Researcher: An arginine on a loop of the target, an ABM domain-containing protein from Alphaproteobacteria, meets both chains of this antibody Fv.

Target: MAVVTTLDIAGLTAEDYSRILDRIGVEKRPAGGIYQHIAHATDDGYRIIEIWDDKAGLELFLQDTLFPAAQELQIQREMTIMTQTLHNIFVPRIGDLTALANDAPGGPVKRAKV

Starting Fv: VH: QVQLQESGPGLVKPSETLSLTCTVSGFPIKYAYWHWVRQAPGKGLEWLGVINGDGVTEYNTPFTSRLTISVDTSKNQFSLKLSSVTAADTAVYYCAREVELSVDHWGQGTLVTVSS VL: EIVLTQSPDFQSVTPKEKVTITCRASQSVRSILHWYQQKPDQSPKLLIKHASYLQSGIPSRFSGSGSGTDFTLTINSLEAEDAATYYCQQSYSDLETFGQGTKLEIK

Predicted structure:
């Protein structure tokens, strides 16, 4: 069953978000089973919203990729994870998402600069 | 833990298709990226291509017309087919797992000889 | 295509010496550069990932440094078992490449 996962990461900065994304390489090599990744700042850190094929893929990604990378980078933050069954998804402008991602200030194009 | 094993014929005739299978144990193939790399006798490592659990591939440029990599998640296997082989395709072929953009597990390799 | 050029191609070394191997990329790979060791008749083994991060289980005498185009693998007090061929590899590009290799032999 596809799931929607919300990760609230206290104290995470935009810079540390970028360091983690660059280390784990998920924009080049998306984790098995992910449909999308959305990130935005909150008053206290960052919120990540993802859609996954199933919870097992998310759990393997956290265990084998995200947590080790965060530990290697010495970015230790409190994380709250909520997972709920996907009820519906509606994306009227699916053909425009690549352009939107390229313009995102924290996305891979803007981070690469070179 | 994670183990990869290449299998297939060790001898292939020129102009035929080289076919290899990598069997993965200890990890669901769906959740990682899987490479083929080869090494001609006495030479260096040559990247051939990669596949993920959804069947998305990237191939090294010289091989785009001859190489097919495929995945079977139900058997926890991925495979390589290289068509129209010549003696230049004689090599040890490795399958390998990628996580975090680096290859952390390799099969033991299998020698494939292309000869009449 | 990003070409990786290693130096030297071959080096004969004495145990307990410090050994330095370089890898130069034809264009920036940032820090997405990895080092592998291959002993005769064996599969490659990951030593260093992301330029400088030691893979679990690898002895601490191995270290890596660099970013952009210039990278170094260092063995600080060579042991006899370190006789092998060493490869750098970049995975920054969709077209991944290996260096040509550096063979270390024991005097």

Numbering runs sequentially along each chain. What surrounds that arginine?

Modeller: Target R29 lies against heavy-chain Y33 and forms salt bridges with heavy-chain E98 and light-chain E96. The site also includes helices bearing target R23, L60 and E72. Every structure and binding outcome here is computed, not measured.

Researcher: How do light-chain Y53R and S91N fare together?

Modeller: The variant ranks far lower. Originally, Y53 rests against target R23 and E72, and the S91 backbone hydrogen-bonds to target K28. Afterwards, the Fv cannot be placed reliably. Repulsion from R23 is plausible, but neither mutation is isolated.

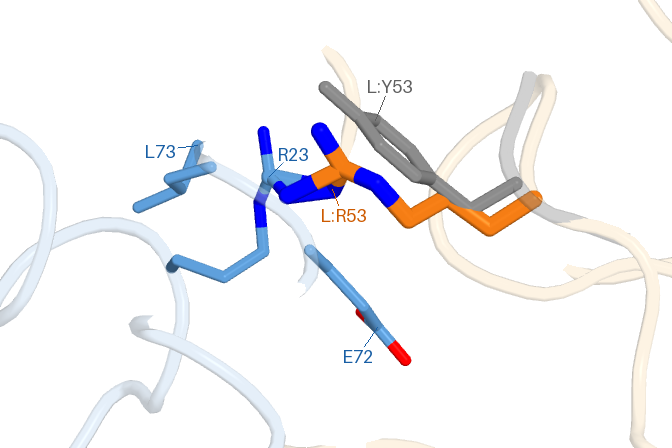
Light-chain Y53R beside target R23, E72 and L73, with the old side chain gray, the new orange and the target blue. Dashes in these pictures mark polar contacts in a single prediction; only those that persist from model to model count as bonds in the text.

Researcher: And light-chain S31G, in CDR-L1?

Modeller: The ranking hardly moves. Neither residue holds a steady target contact, although neighbouring light-chain R30 loses its salt bridge to target D22. The start remains the working design.

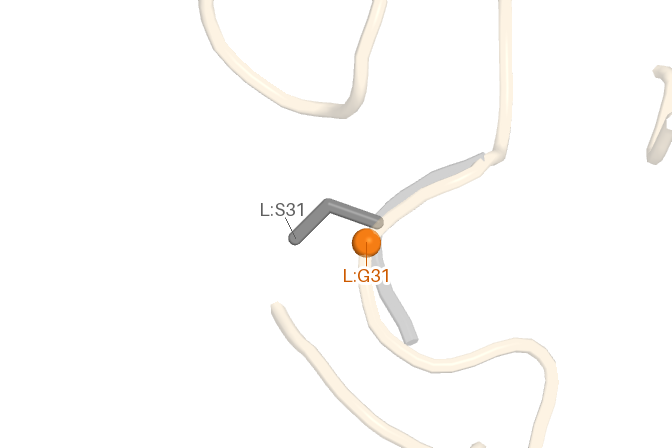
Light-chain S31G, with no target residue close enough to draw.

Researcher: What about heavy-chain Y33W, in CDR-H1?

Modeller: It is predicted to improve binding and enters the working design. Like tyrosine, tryptophan lies against target R29 and P30 and hydrogen-bonds to the P30 backbone. Its broader ring may cover them better, though the unchanged contacts do not establish why.

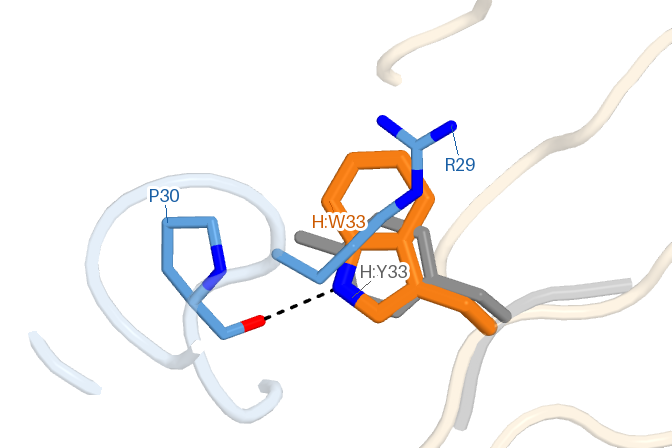
Heavy-chain Y33W beside target R29 and P30.

Researcher: Heavy-chain P28W with light-chain Y92E?

Modeller: The predicted effect is neutral, so neither is kept. Tryptophan leans on target L60 as proline does, and light-chain position 92 only grazes target K28 either way.

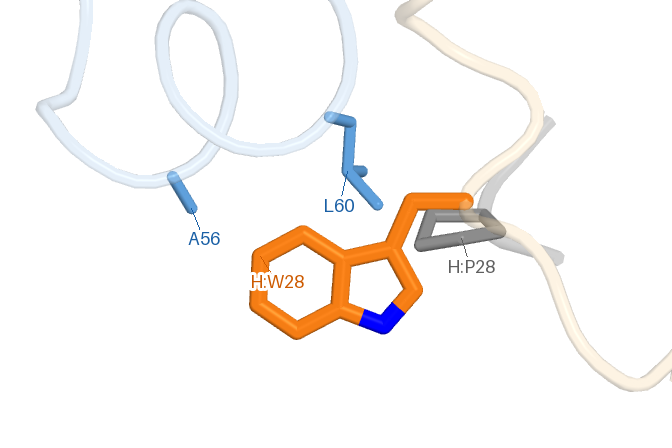
Heavy-chain P28W near target A56 and L60.

Researcher: What do heavy-chain L101Q and V103L do in CDR-H3?

Modeller: The modelled interface improves, and both carry forward. L101 rests on target G25, K28 and R29, whereas glutamine sits against I24 and G25 and hydrogen-bonds to the backbone of D22 and R23. An amide plausibly suits that exposed backbone. Position 103 has no steady contact either way, but could contribute indirectly.

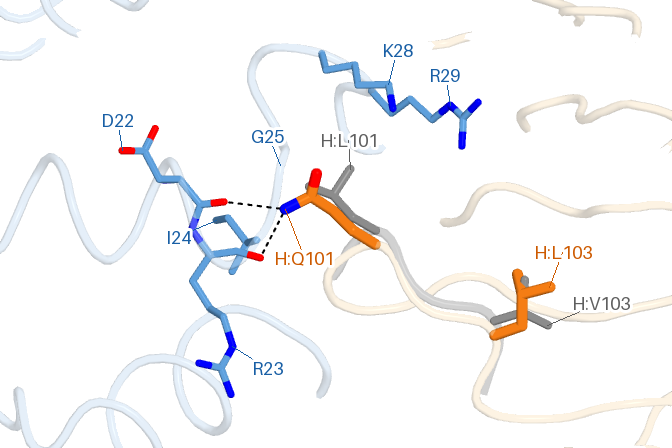
Heavy-chain L101Q and V103L with target D22 to G25, K28 and R29.

Researcher: And heavy-chain Y31T with Q101W?

Modeller: This variant underperforms severely in silico. Y31 covers target G32, G57 and L60 and hydrogen-bonds to target D54; threonine retains only G57. Tryptophan keeps glutamine's backbone bonds but trades target I24 for K28, while light-chain contacts with target D22, R23 and E72 are lost. Both the missing ring and the added bulk may matter.

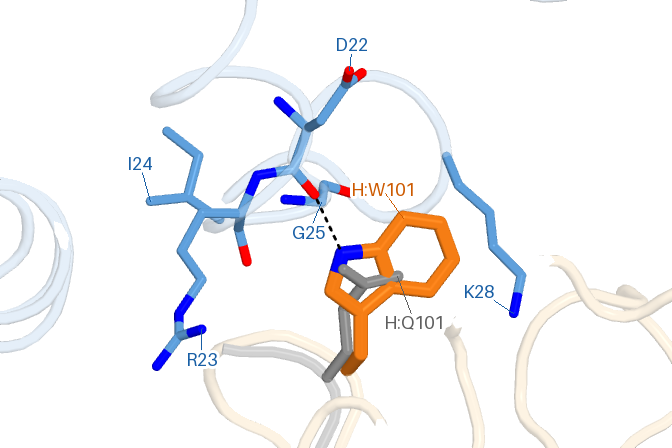
Heavy-chain Q101W beside target D22 to G25 and K28.

Researcher: Heavy-chain H35F with light-chain Y53D?

Modeller: They rank level with the working design and are not adopted. Phenylalanine presses against target R29, which histidine only brushes. Aspartate replaces tyrosine's packing with a salt bridge to target R23, but sits near the similarly charged E72, so the effects may cancel.

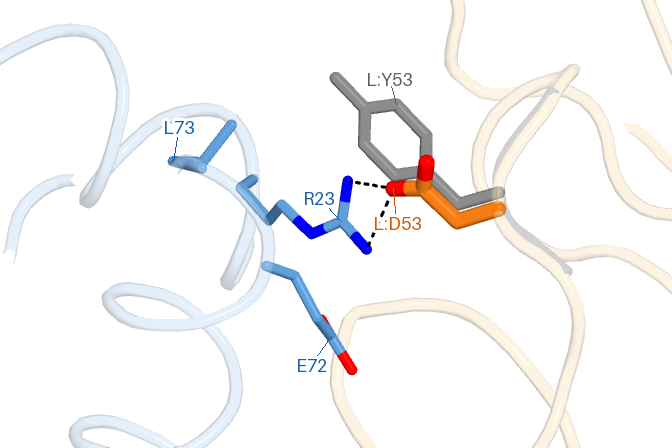
Light-chain Y53D near target R23, E72 and L73.

Researcher: What does light-chain D94S do in CDR-L3?

Modeller: Predicted binding is essentially unchanged. Aspartate skims target K28 and R29. The serine backbone hydrogen-bonds to R29, but light-chain S93 loses its backbone bond to K28, perhaps an even trade.

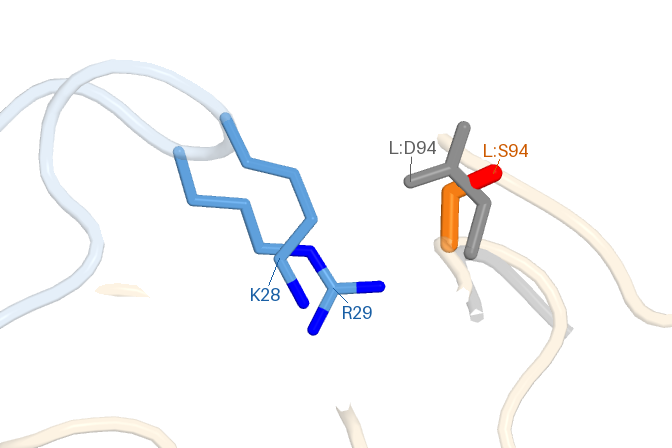
Light-chain D94S beside target K28 and R29.

Researcher: And light-chain D94G?

Modeller: It also ties, so D94 stays. The same exchange of backbone bonds occurs, suggesting that the bond to target R29 needs no side chain here.

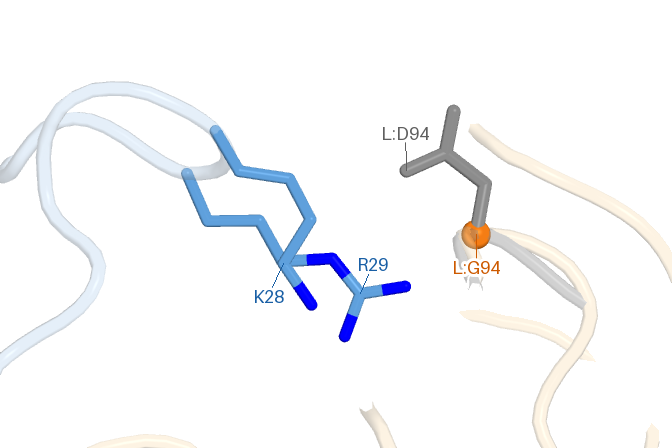
Light-chain D94G beside target K28 and R29.

Researcher: How about light-chain Y53N, in CDR-L2?

Modeller: The modelled interface holds steady, and tyrosine stays. A hydrogen bond to target R23 replaces the ring's contact with R23 and E72, apparently compensating for it.

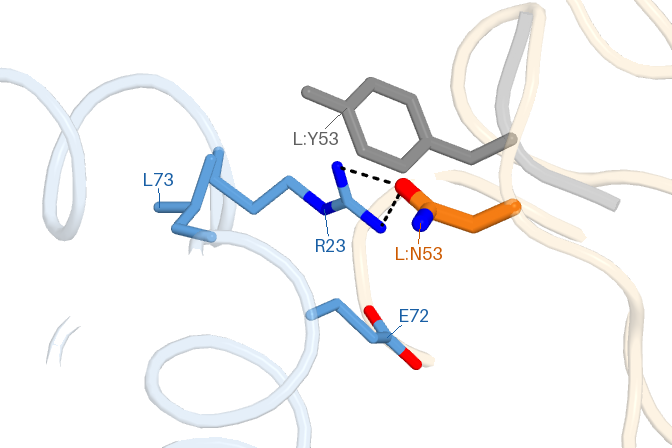
Light-chain Y53N with target R23, E72 and L73.

Researcher: Heavy-chain Y31K with light-chain D94E?

Modeller: The predicted effect is negative. Lysine still reaches target G57 and L60 and forms a salt bridge with target D54, but loses G32. Heavy-chain K30 also loses its bridge to target D53. Glutamate settles against target K28, while the light-chain S93 bond there disappears. The new charge pair seemingly cannot offset these losses.

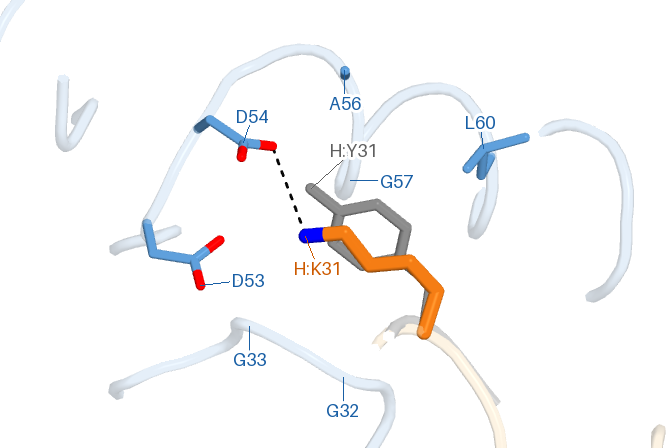
Heavy-chain Y31K among target G32, D53, D54, G57 and L60.

Researcher: What about heavy-chain Q101H with light-chain R30Y?

Modeller: That variant ranks lower. Histidine touches target G25 and K28 without glutamine's bonds to the D22 and R23 backbone. Tyrosine gives up arginine's salt bridge to target D22 and rests on target P108. Either loss of polar contact could be responsible.

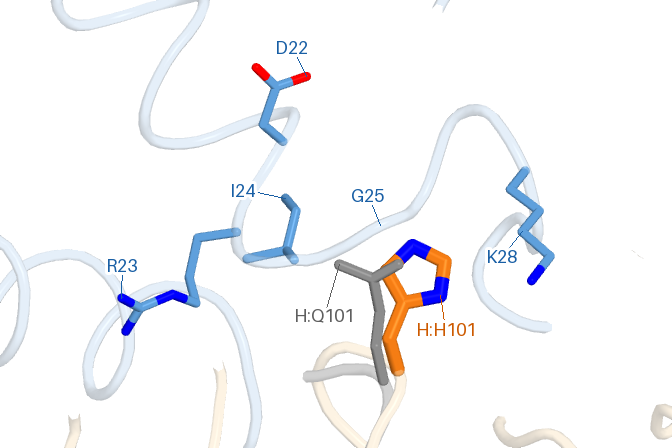
Heavy-chain Q101H near target D22 to G25 and K28.

Researcher: Heavy-chain D54T with light-chain E96R?

Modeller: They perform about the same in silico and are not kept. Threonine removes a negative charge near target D53. Arginine replaces a salt bridge to target R29 with contact between like charges, and heavy-chain E98 loses its bridge too. Relief near D53 may compensate, but the contacts do not fully explain the tie.

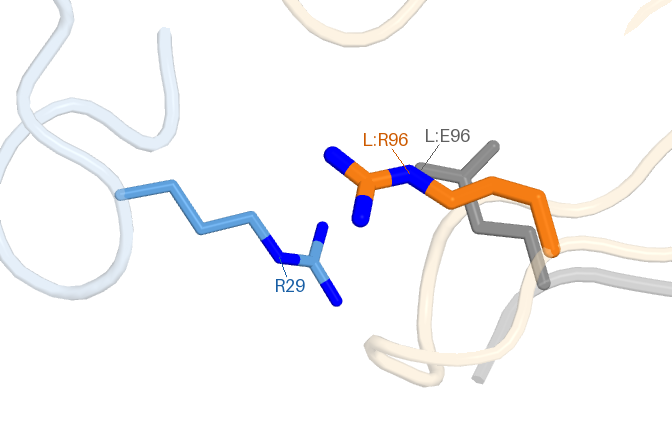
Light-chain E96R beside target R29.

Researcher: And heavy-chain W33D with light-chain S93Q?

Modeller: The ranking is similar, leaving the working design unchanged. Aspartate still touches target R29 but loses the P30 backbone bond, and glutamine loses serine's backbone bond to target K28. Negative charge near R29 might compensate, though no salt bridge appears.

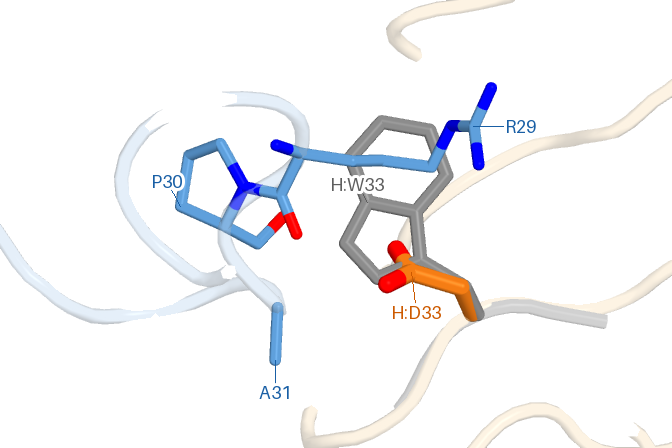
Heavy-chain W33D with target R29, P30 and A31.

Researcher: What happens with heavy-chain Y31Q and W33Q?

Modeller: The modelled interface deteriorates. Q31 keeps target G57 and L60 but loses target G32 and D54. Q33 retains the bond to the target P30 backbone but no longer lies against R29. Glutamine may be too narrow to replace these rings, though their separate roles are unresolved.

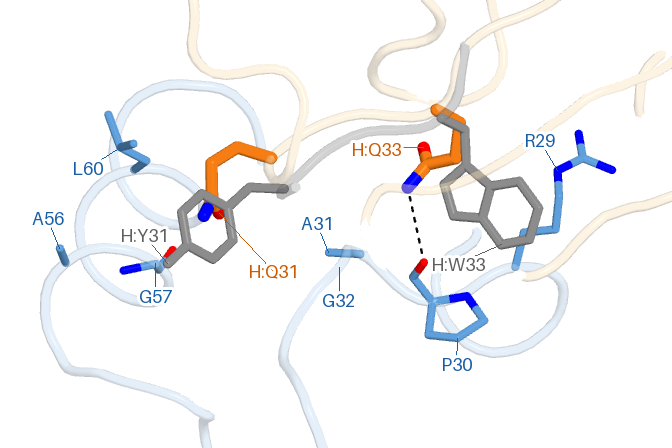
Heavy-chain Y31Q and W33Q near target R29 to G32, G57 and L60.

Researcher: Heavy-chain K30S with light-chain H50Y?

Modeller: The pair is predicted to impair binding. Serine loses lysine's salt bridge to target D53 and merely brushes G32. Tyrosine stays against target R23 but lacks histidine's hydrogen bond to its backbone. Either loss might explain the decline.

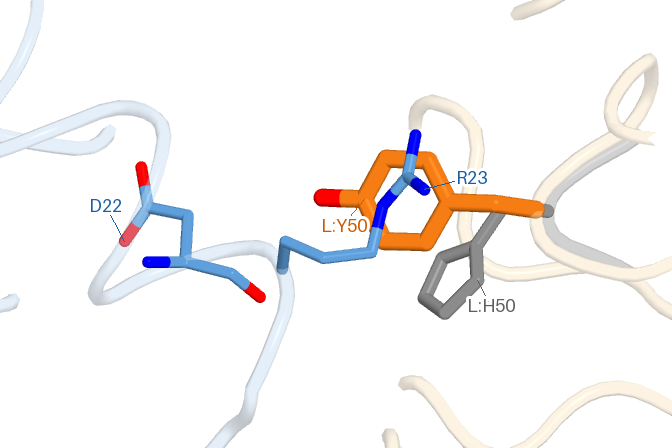
Light-chain H50Y beside target D22 and R23.

Researcher: And heavy-chain V99N with E100D, in CDR-H3?

Modeller: This variant outperforms the working design in silico and replaces it. Valine hardly reaches target D64 and T65, whereas asparagine hydrogen-bonds to T65 and the D64 backbone. The shorter aspartate rests on target R23 instead of A69, keeping its R23 salt bridge and staying near E72. Light-chain H50 also gains a hydrogen bond to R23. The added polar contacts probably help, but neither mutation is isolated.

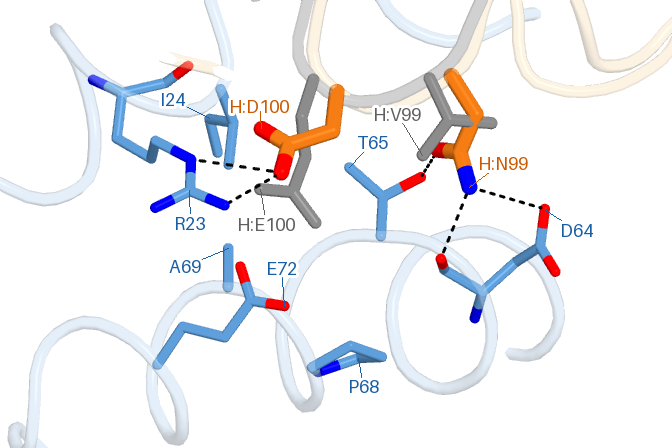
Heavy-chain V99N and E100D among target R23, D64, T65, A69 and E72.

Researcher: Which design ranks highest overall?

Modeller: The one carrying heavy-chain Y33W, V99N, E100D, L101Q and V103L, with no light-chain mutations. It ranks far higher than the start, and its interface is confidently predicted.

Final Fv: VH: QVQLQESGPGLVKPSETLSLTCTVSGFPIKYAWWHWVRQAPGKGLEWLGVINGDGVTEYNTPFTSRLTISVDTSKNQFSLKLSSVTAADTAVYYCARENDQSLDHWGQGTLVTVSS VL: EIVLTQSPDFQSVTPKEKVTITCRASQSVRSILHWYQQKPDQSPKLLIKHASYLQSGIPSRFSGSGSGTDFTLTINSLEAEDAATYYCQQSYSDLETFGQGTKLEIK

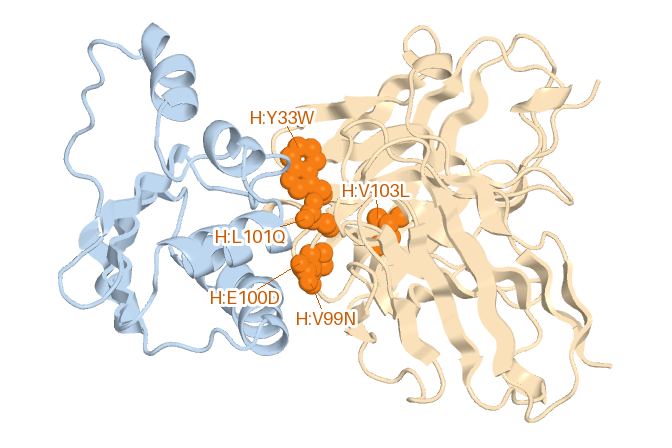
The final complex, with the target pale blue, the binder pale orange and side chains differing from the start as orange spheres.

Researcher: What does this target want from a binder?

Modeller: The predictions favor aromatic residues in CDR-H1: heavy-chain Y31 spanning target G32, D54, G57 and L60, and W33 against target R29. Tryptophan outranks tyrosine there in isolation, although a paired variant with aspartate ties.

In CDR-H3, they favor amides that reach the target backbone: heavy-chain N99 at target D64, and Q101 at target D22 and R23. Between them, heavy-chain D100 pairs with target R23, which light-chain H50 also engages. Heavy-chain K30 and E98 supply charges opposite to target D54 and R29. Light-chain position 94 tolerates small residues, and position 53 accepts tyrosine, asparagine or aspartate.

The predictions caution against removing the heavy-chain Y31 ring, putting rings at heavy-chain position 101, combining heavy-chain K30S with light-chain H50Y, and combining light-chain Y53R with S91N. Each warning rests on paired mutations, so the individual causes remain uncertain.